Engineer: The target is a MADS-box domain-containing protein from Euphyllophyta, possibly just one domain of it.

Target sequence: MRGHSGTYASGTMVRRKIKIKRIENATTRQVTFSKRRGGLIKKAHDLSVLCDADVAVIIFSSKGKLFHFANPRI

Starting nanobody, numbered sequentially along the chain: QVQLVESGGGLVQAGDSLTLSCAASGRTSSVDVYGWFRQHPGKEREFVASIIVSNGSTYYADSVKGRFTISRDDVKNMVYLQMNSLKPEDTAVYYCAAYILRRGTPAGDASSYWGQGTQVTVSS

Modelled complex:
């Protein structure tokens, strides 16, 4: 995952954002939305299979697009 | 494939109530989710409310919870937004949306269909 890039031990100090706040740059926000959405959907699928759980996720983008996972179907 | 026509917008006073209607036609039997969005002047469209057709579950933006109610008449293919205790900040163009989820897979992006919008103006 993370090019774990040698674990932070690479000697480069990069400020990590540990607070959850709105991303102001629109392009960065869009990229982050796409990546985090994909991860959320994968975890929902994994949860439904691994734990035999009924899971539904519906995500609206800021543009009104809808992305989903559901098992069983909604 | 799904056509949506909103109506019921207008000019009202703060504190008033207003009901928006959305008439759906076309492939309405395939619609899985209906929603309302709104767009304030100069801003991006924002989520207001949604309803899941199969089980009637409803969801609301925090800014409208307790004041707005989404409902549906399946026989008439109508979706409603009851707006109570209106505030000037509710002034926006309100859009009805319909979503058809991808078939044959538990996940995916939906086909979306939008109405033309109806203006709601709330004066103080």
């Amino acid at each position: 995952m993370r090019g774990h890039s040698g674990t932070y031990a690479s000697g480069t100090m990069v400020r990590r954002k540990i607070k959850i706040k709105r991303i102001e740059n629109a392009t960065t926000r869009q990229v982050t939305f796409s990546k985090r959405r994909g991860g959320l959907i994968k975890k929902a699928h994994d949860l439904s299979v691994l734990c035999d759980a009924d899971v539904a996720v519906i995500i609206f983008s800021s543009k009104g697009k809808l992305f989903h996972f559901a098992n069983p179907r909604i | 494939q799904v056509q949506l026509v909103e109506s019921g917008g207008g000019l009202v006073q703060a504190g008033d109530s207003l009901t928006l209607s959305c008439a759906a036609s076309g492939r309405t039997s395939s619609v899985d989710v209906y929603g309302w969005f709104r767009q304030h002047p100069g801003k991006e469209r924002e989520f207001v409310a949604s309803i899941i057709v199969s089980n009637g579950s409803t969801y609301y933006a925090d800014s409208v919870k307790g004041r707005f109610t989404i409902s549906r008449d399946d026989v008439k293919n109508m979706v409603y937004l009851q707006m109570n205790s209106l505030k000037p900040e509710d002034t926006a163009v309100y859009y009805c949306a319909a979503y058809i989820l991808r078939r044959g897979t538990p996940a995916g992006d939906a086909s979306s269909y939008w109405g033309q919008g109806t203006q709601v103006t709330v004066s103080s």

Analyst: All the structures and binding effects we discuss are computed, not measured.

Engineer: In the binder's CDR3, Tyr99 rests on the target's Phe60 and Leu66 and hydrogen-bonds to the backbone of Gly64. How does Tyr99Asn change binding?

Analyst: It is predicted to erode binding severely, and no reliable bound structure emerges. Asparagine can form hydrogen bonds, but it is probably too short to reach Gly64 and too polar to replace a ring against that hydrophobic pair.

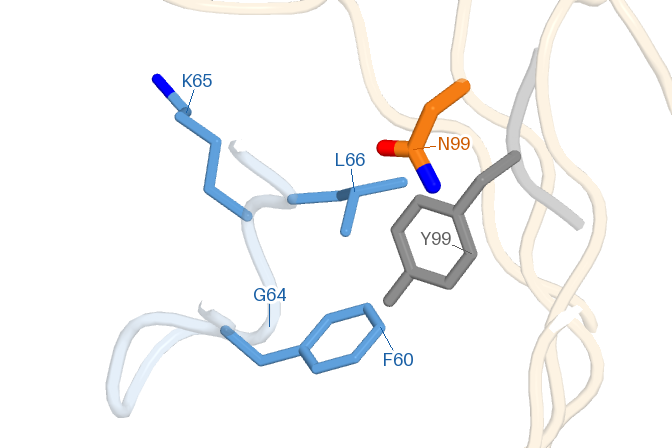
Tyr99Asn beside target Phe60, Gly64, Lys65 and Leu66, with the old side chain gray, the new one orange and target residues blue. Here and below, any dashes link polar atoms that lie close in one sampled model; the text follows the consensus of the predictions, so the two can differ.

Engineer: What would you anticipate from Ile52Val/Tyr99Glu? The binder's Ile52, in CDR2, touches the target's Ile58, and Tyr99 is as before.

Analyst: A steep predicted decline from the starting design, again without a trustworthy pose. Putting a charge against Phe60 and Leu66 is a likely cause, though the shorter valine could also contribute.

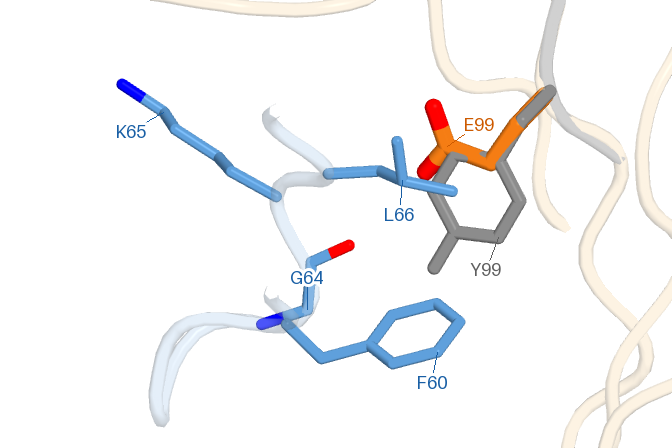
Tyr99Glu, with the variant laid onto the earlier design's pose, near target Phe60, Gly64, Lys65 and Leu66.

Engineer: Should Leu101Ala/Pro106Val be avoided? Both are in CDR3. Leu101 contacts the target's His68 and Ile74, while Pro106 lies on Phe69 and makes a backbone hydrogen bond with Ala70.

Analyst: Yes, predicted binding drops sharply, and the binder cannot be placed with confidence. Alanine gives up most of leucine's nonpolar surface, and valine may alter the loop's shape, but I can't separate their effects.

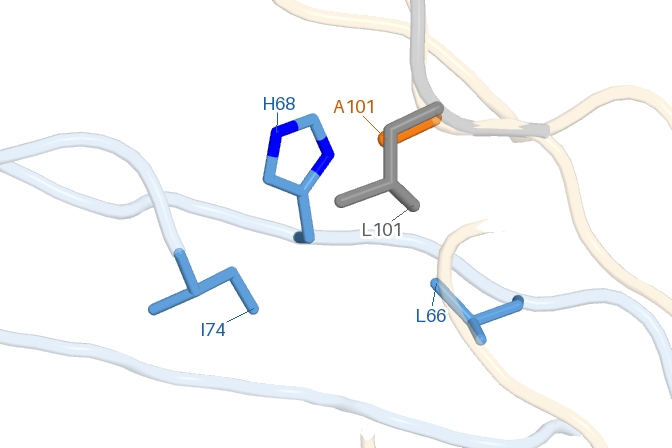
Leu101Ala, with the variant laid onto the earlier design's pose, near target Leu66, His68 and Ile74.

Engineer: Rate Pro106Trp/Gly108Arg: helps, hurts or neutral? Pro106 sits by Phe69 and Ala70, and the binder's Gly108 hydrogen-bonds through its backbone to both the backbone and side chain of the target's His68.

Analyst: It hurts, by prediction. Trp106 lands on the target's Lys42 and helical His45, while Arg108 only grazes Leu66, Phe67 and His68. The binder's Ala107 moves from Phe69 to Ile41, Leu101 reaches Leu66, and Asp109 gains a salt bridge with Lys65. The bulky pair seems to displace the loop, and the new contacts apparently don't repay the lost backbone bonds to His68 and Ala70.

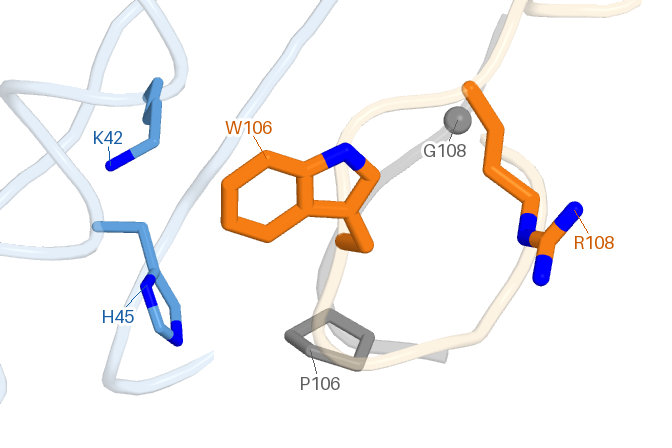
Pro106Trp/Gly108Arg, with the old binder laid onto the new pose, alongside target Lys42 and His45.

Engineer: Asp109, also in CDR3, leans on the target's Phe67. Briefly, what does Asp109Glu do?

Analyst: It boosts predicted binding, so this variant becomes the current lead and Glu109 is carried forward. The partner is still Phe67, so the contacts don't explain the gain. The extra methylene may simply fit better against the ring.

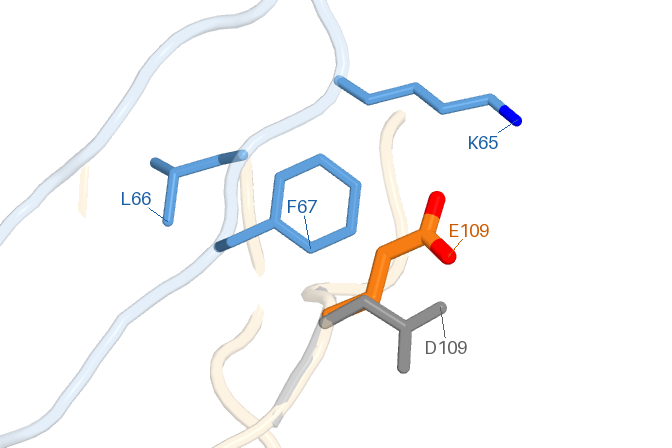
Asp109Glu with target Lys65, Leu66 and Phe67.

Engineer: Next door, the binder's Ala110 sits against the target's Leu66 and shares a backbone hydrogen bond with it. What would you expect if the current lead took Ala110Met?

Analyst: A large decline in predicted binding, with no dependable complex. Where backbones approach this closely there may be little room for a side chain, so methionine probably pushes them apart.

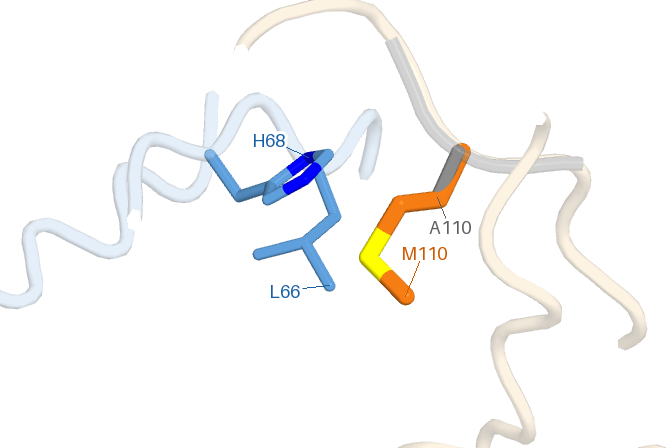
Ala110Met with target Leu66 and His68.

Engineer: Val33 in CDR1 also touches the target's Leu66. Is Val33Pro one to avoid?

Analyst: Yes, modelled binding falls far below the current lead's. Pro33 still meets Leu66, and the backbone of the binder's Arg102 even gains a hydrogen bond to His68, so the contacts don't account for the loss. Proline's rigid ring and missing amide hydrogen may disturb the binder's own structure.

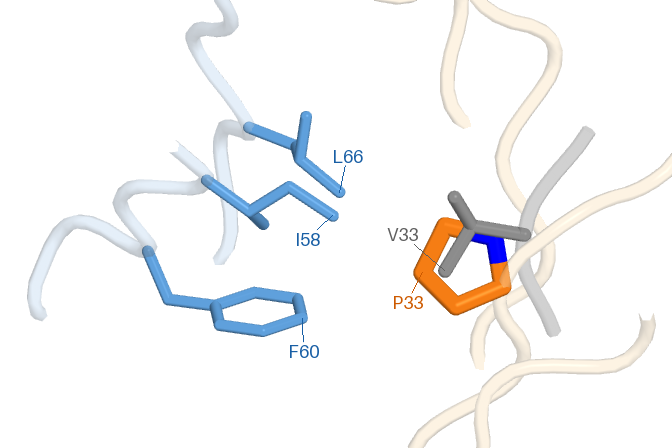
Val33Pro with target Ile58, Phe60 and Leu66.

Engineer: At that same contact with Leu66, does Val33Phe help, hurt or make no difference?

Analyst: It is predicted to hurt a great deal, although Phe33 keeps Leu66 and adds the target's Ile58. The ring may crowd neighbouring binder residues. Taken with proline, this suggests that the position needs valine's compact shape, and that more contact need not mean a better fit.

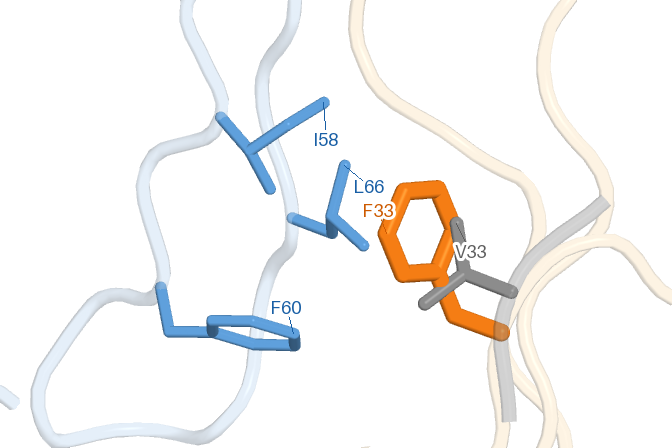
Val33Phe with target Ile58, Phe60 and Leu66.

Engineer: Back to the binder's Leu101, which lies against His68 and Ile74. How does Leu101Pro affect binding?

Analyst: It greatly erodes predicted binding. Pro101 retains His68 but loses Ile74, while Glu109 picks up the target's Lys65. Proline likely lacks the reach to cover this patch, and it may constrain CDR3 awkwardly.

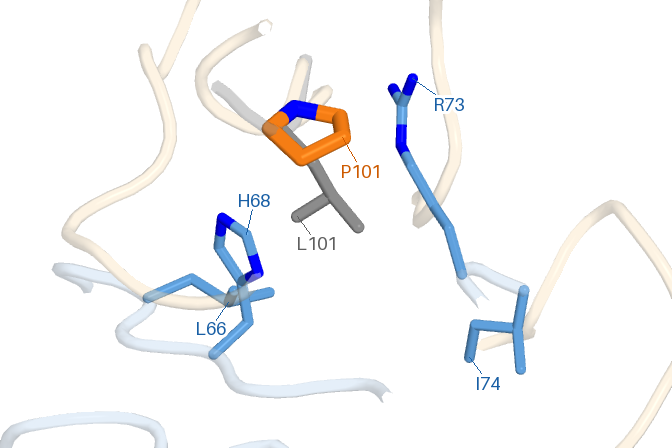
Leu101Pro with target Leu66, His68, Arg73 and Ile74.

Engineer: Asp32 in CDR1 has no consistent contact with the target. What outcome do you anticipate for Asp32Arg?

Analyst: A predicted decline. Arg32 finds no stable partner either, but Leu101 loses Ile74 and the Arg102 backbone bonds to His68. The effect looks indirect: reversing the charge may shift CDR3, and extra positive charge may be unwelcome near such a basic target.

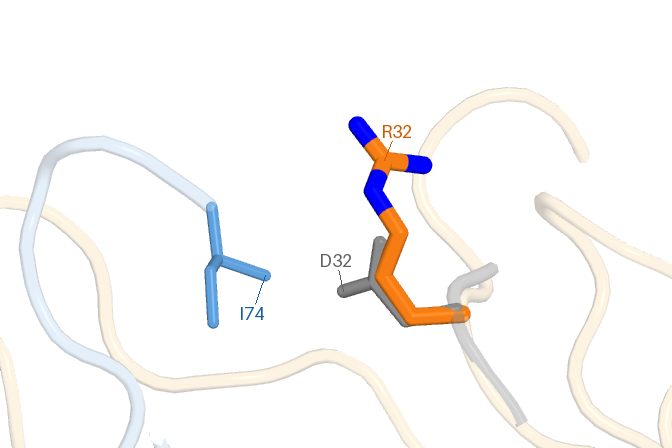
Asp32Arg with target Ile74.

Engineer: Should we steer clear of Leu101Tyr/Gly108Ser? In the current lead, Leu101 covers His68 and Ile74, and the Gly108 backbone bonds to His68.

Analyst: Yes, binding is expected to drop. Tyr101 touches His68 but not Ile74, and Glu109 gains Lys65. Ser108 keeps the backbone pairing, though its side chain now makes the bond to the His68 ring. Tyrosine's hydroxyl may suit the hydrophobic patch poorly, or serine may strain the loop; either could be responsible.

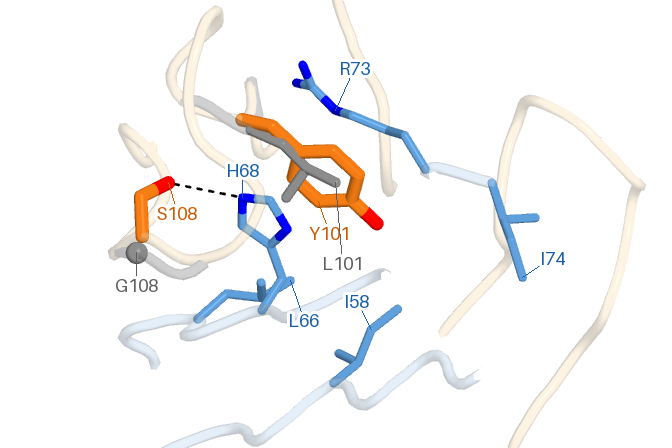
Leu101Tyr/Gly108Ser with target Ile58, Leu66, His68, Arg73 and Ile74.

Engineer: The binder's Glu109 rests on Phe67. How do you rate Glu109Gln?

Analyst: Neutral in the predictions, so the current lead keeps glutamate. Gln109 lies on Phe67 too. Since glutamine matches glutamate in length but has no charge, the advantage over aspartate probably comes from reach.

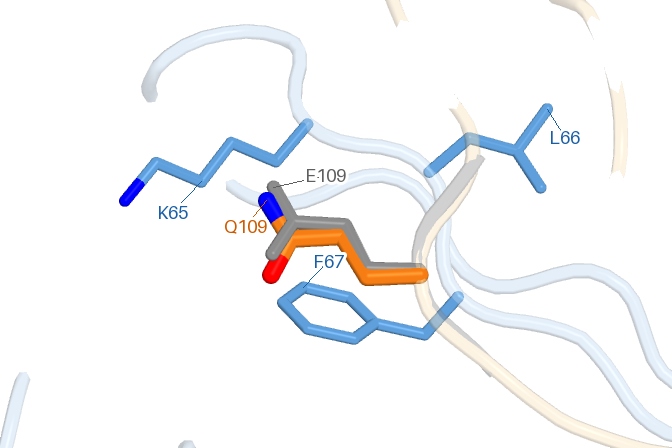
Glu109Gln with target Lys65, Leu66 and Phe67.

Engineer: What does Leu101Met do to binding, given leucine's contacts with His68 and Ile74?

Analyst: It leaves predicted binding about as it is, and leucine stays. Met101 holds both partners and extends to the target's Ile58, while the Arg102 backbone bonds to His68. A flexible nonpolar chain seems an adequate substitute, with its added reach perhaps offset by the cost of holding it still.

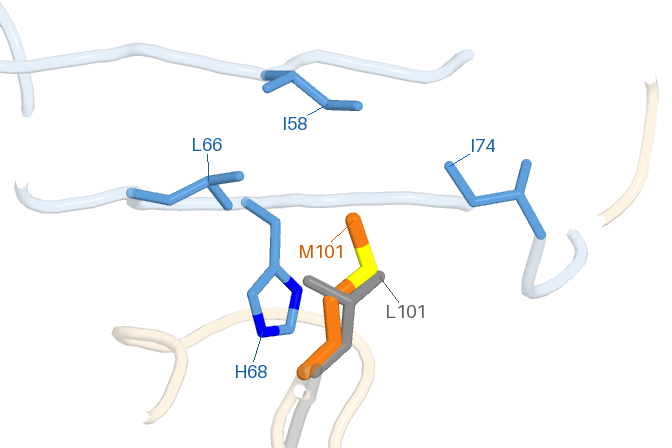
Leu101Met with target Ile58, Leu66, His68 and Ile74.

Engineer: The binder's Tyr99 has its ring on Phe60 and Leu66 and its hydroxyl bonded to the Gly64 backbone. What would you expect from Tyr99Phe?

Analyst: A large predicted decline. Phe99 preserves the ring contacts, but the hydrogen bond is gone, and the binder's framework Phe37 loses touch with Gly64. Only the hydroxyl has been removed, so it appears to anchor this part of the interface. With the asparagine and glutamate variants, that suggests the site needs a ring and a hydrogen-bond donor together.

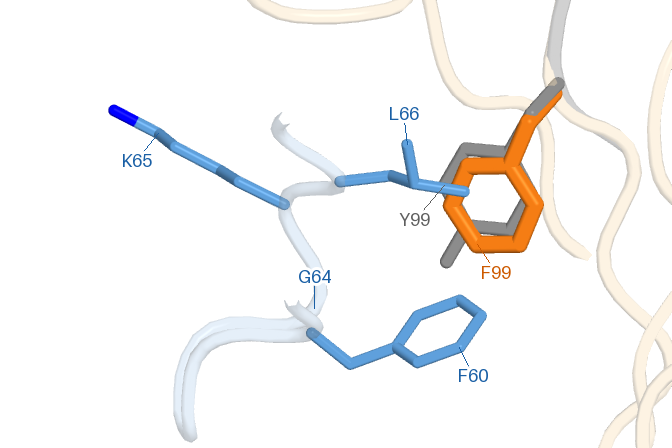
Tyr99Phe with target Phe60, Gly64, Lys65 and Leu66.

Engineer: Should Leu101Ile be avoided? Again, the leucine's partners are His68 and Ile74.

Analyst: Yes, computed binding is weaker than the current lead's. Ile101 keeps both partners and Glu109 gains Lys65, so no lost contact explains it. Isoleucine branches nearer the backbone than leucine or methionine, which may fit this loop less comfortably.

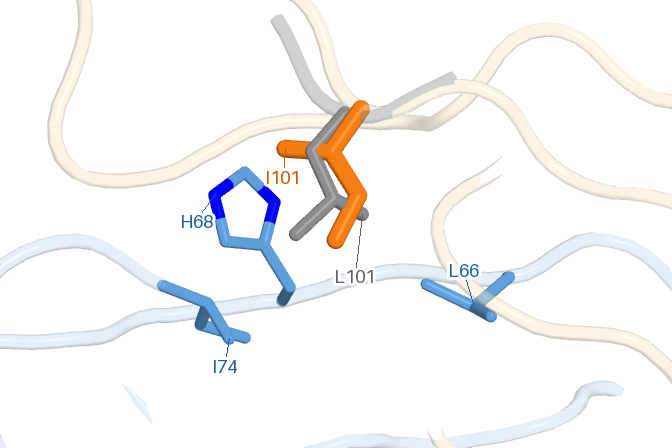
Leu101Ile with target Leu66, His68 and Ile74.

Engineer: Rate Leu101Phe/Pro106Leu. Leu101 meets His68 and Ile74. In the current lead, Pro106 lies on Phe69, and its backbone bonds to Ala70 and to the His68 side chain.

Analyst: It helps predicted binding, and this variant becomes the current lead. Phe101 spans the target's Ile58, Leu66, His68 and Ile74. Leu106 keeps Phe69 and the Ala70 bond and adds Asn71. It gives up the bond to His68, while the Arg102 backbone gains one. Broader nonpolar coverage with the backbone pairing intact plausibly explains the gain, but neither substitution appears alone, so the credit belongs to the pair.

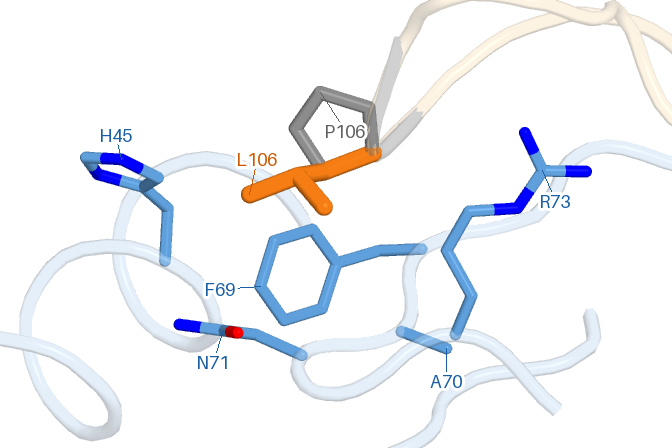
Pro106Leu with target His45, Phe69, Ala70, Asn71 and Arg73.

Engineer: Which design is best overall?

Analyst: That last variant, carrying Leu101Phe/Pro106Leu/Asp109Glu. It is predicted to bind far better than the starting nanobody, with a confidently modelled interface.

Final sequence: QVQLVESGGGLVQAGDSLTLSCAASGRTSSVDVYGWFRQHPGKEREFVASIIVSNGSTYYADSVKGRFTISRDDVKNMVYLQMNSLKPEDTAVYYCAAYIFRRGTLAGEASSYWGQGTQVTVSS

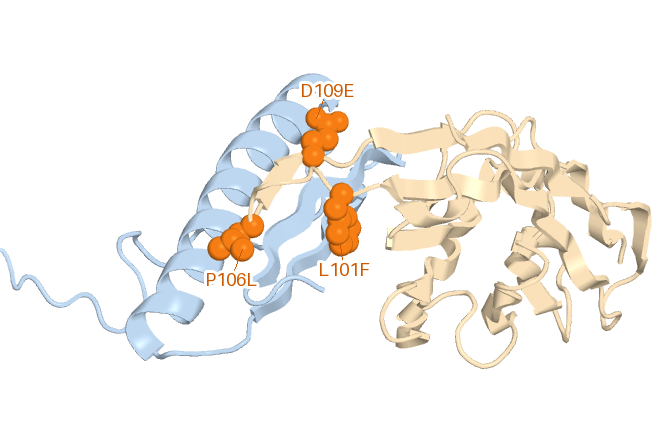
The whole final complex, with the target pale blue, the binder pale orange and side chains that differ from the start as orange spheres.

Engineer: So what does this target want from a binder?

Analyst: The predictions favor a CDR3 that runs along the target's strand, with binder residues 110, 108 and 106 pairing backbone to backbone with Leu66, His68 and Ala70. They favor keeping Ala110 and Gly108 small. Tyr99 should supply both its ring for Phe60 and Leu66 and its hydroxyl for Gly64, with compact Val33 also on Leu66. The binder's Phe37, Phe47, Ser50 and Trp114 complete the surface around Phe60 and Gly64, though no variant probes them.

Position 101 does best with a sizeable nonpolar side chain reaching both His68 and Ile74: leucine or methionine, or better, phenylalanine together with Leu106 on Phe69. At 109, glutamate or glutamine suits Phe67 better than the shorter aspartate.

The predictions disfavor replacing Tyr99, proline or phenylalanine at 33, proline or isoleucine at 101, methionine at 110, arginine at 32, and the bulky Trp106/Arg108 pair. Added contacts alone are a poor guide, since several variants gain them and still lose predicted binding.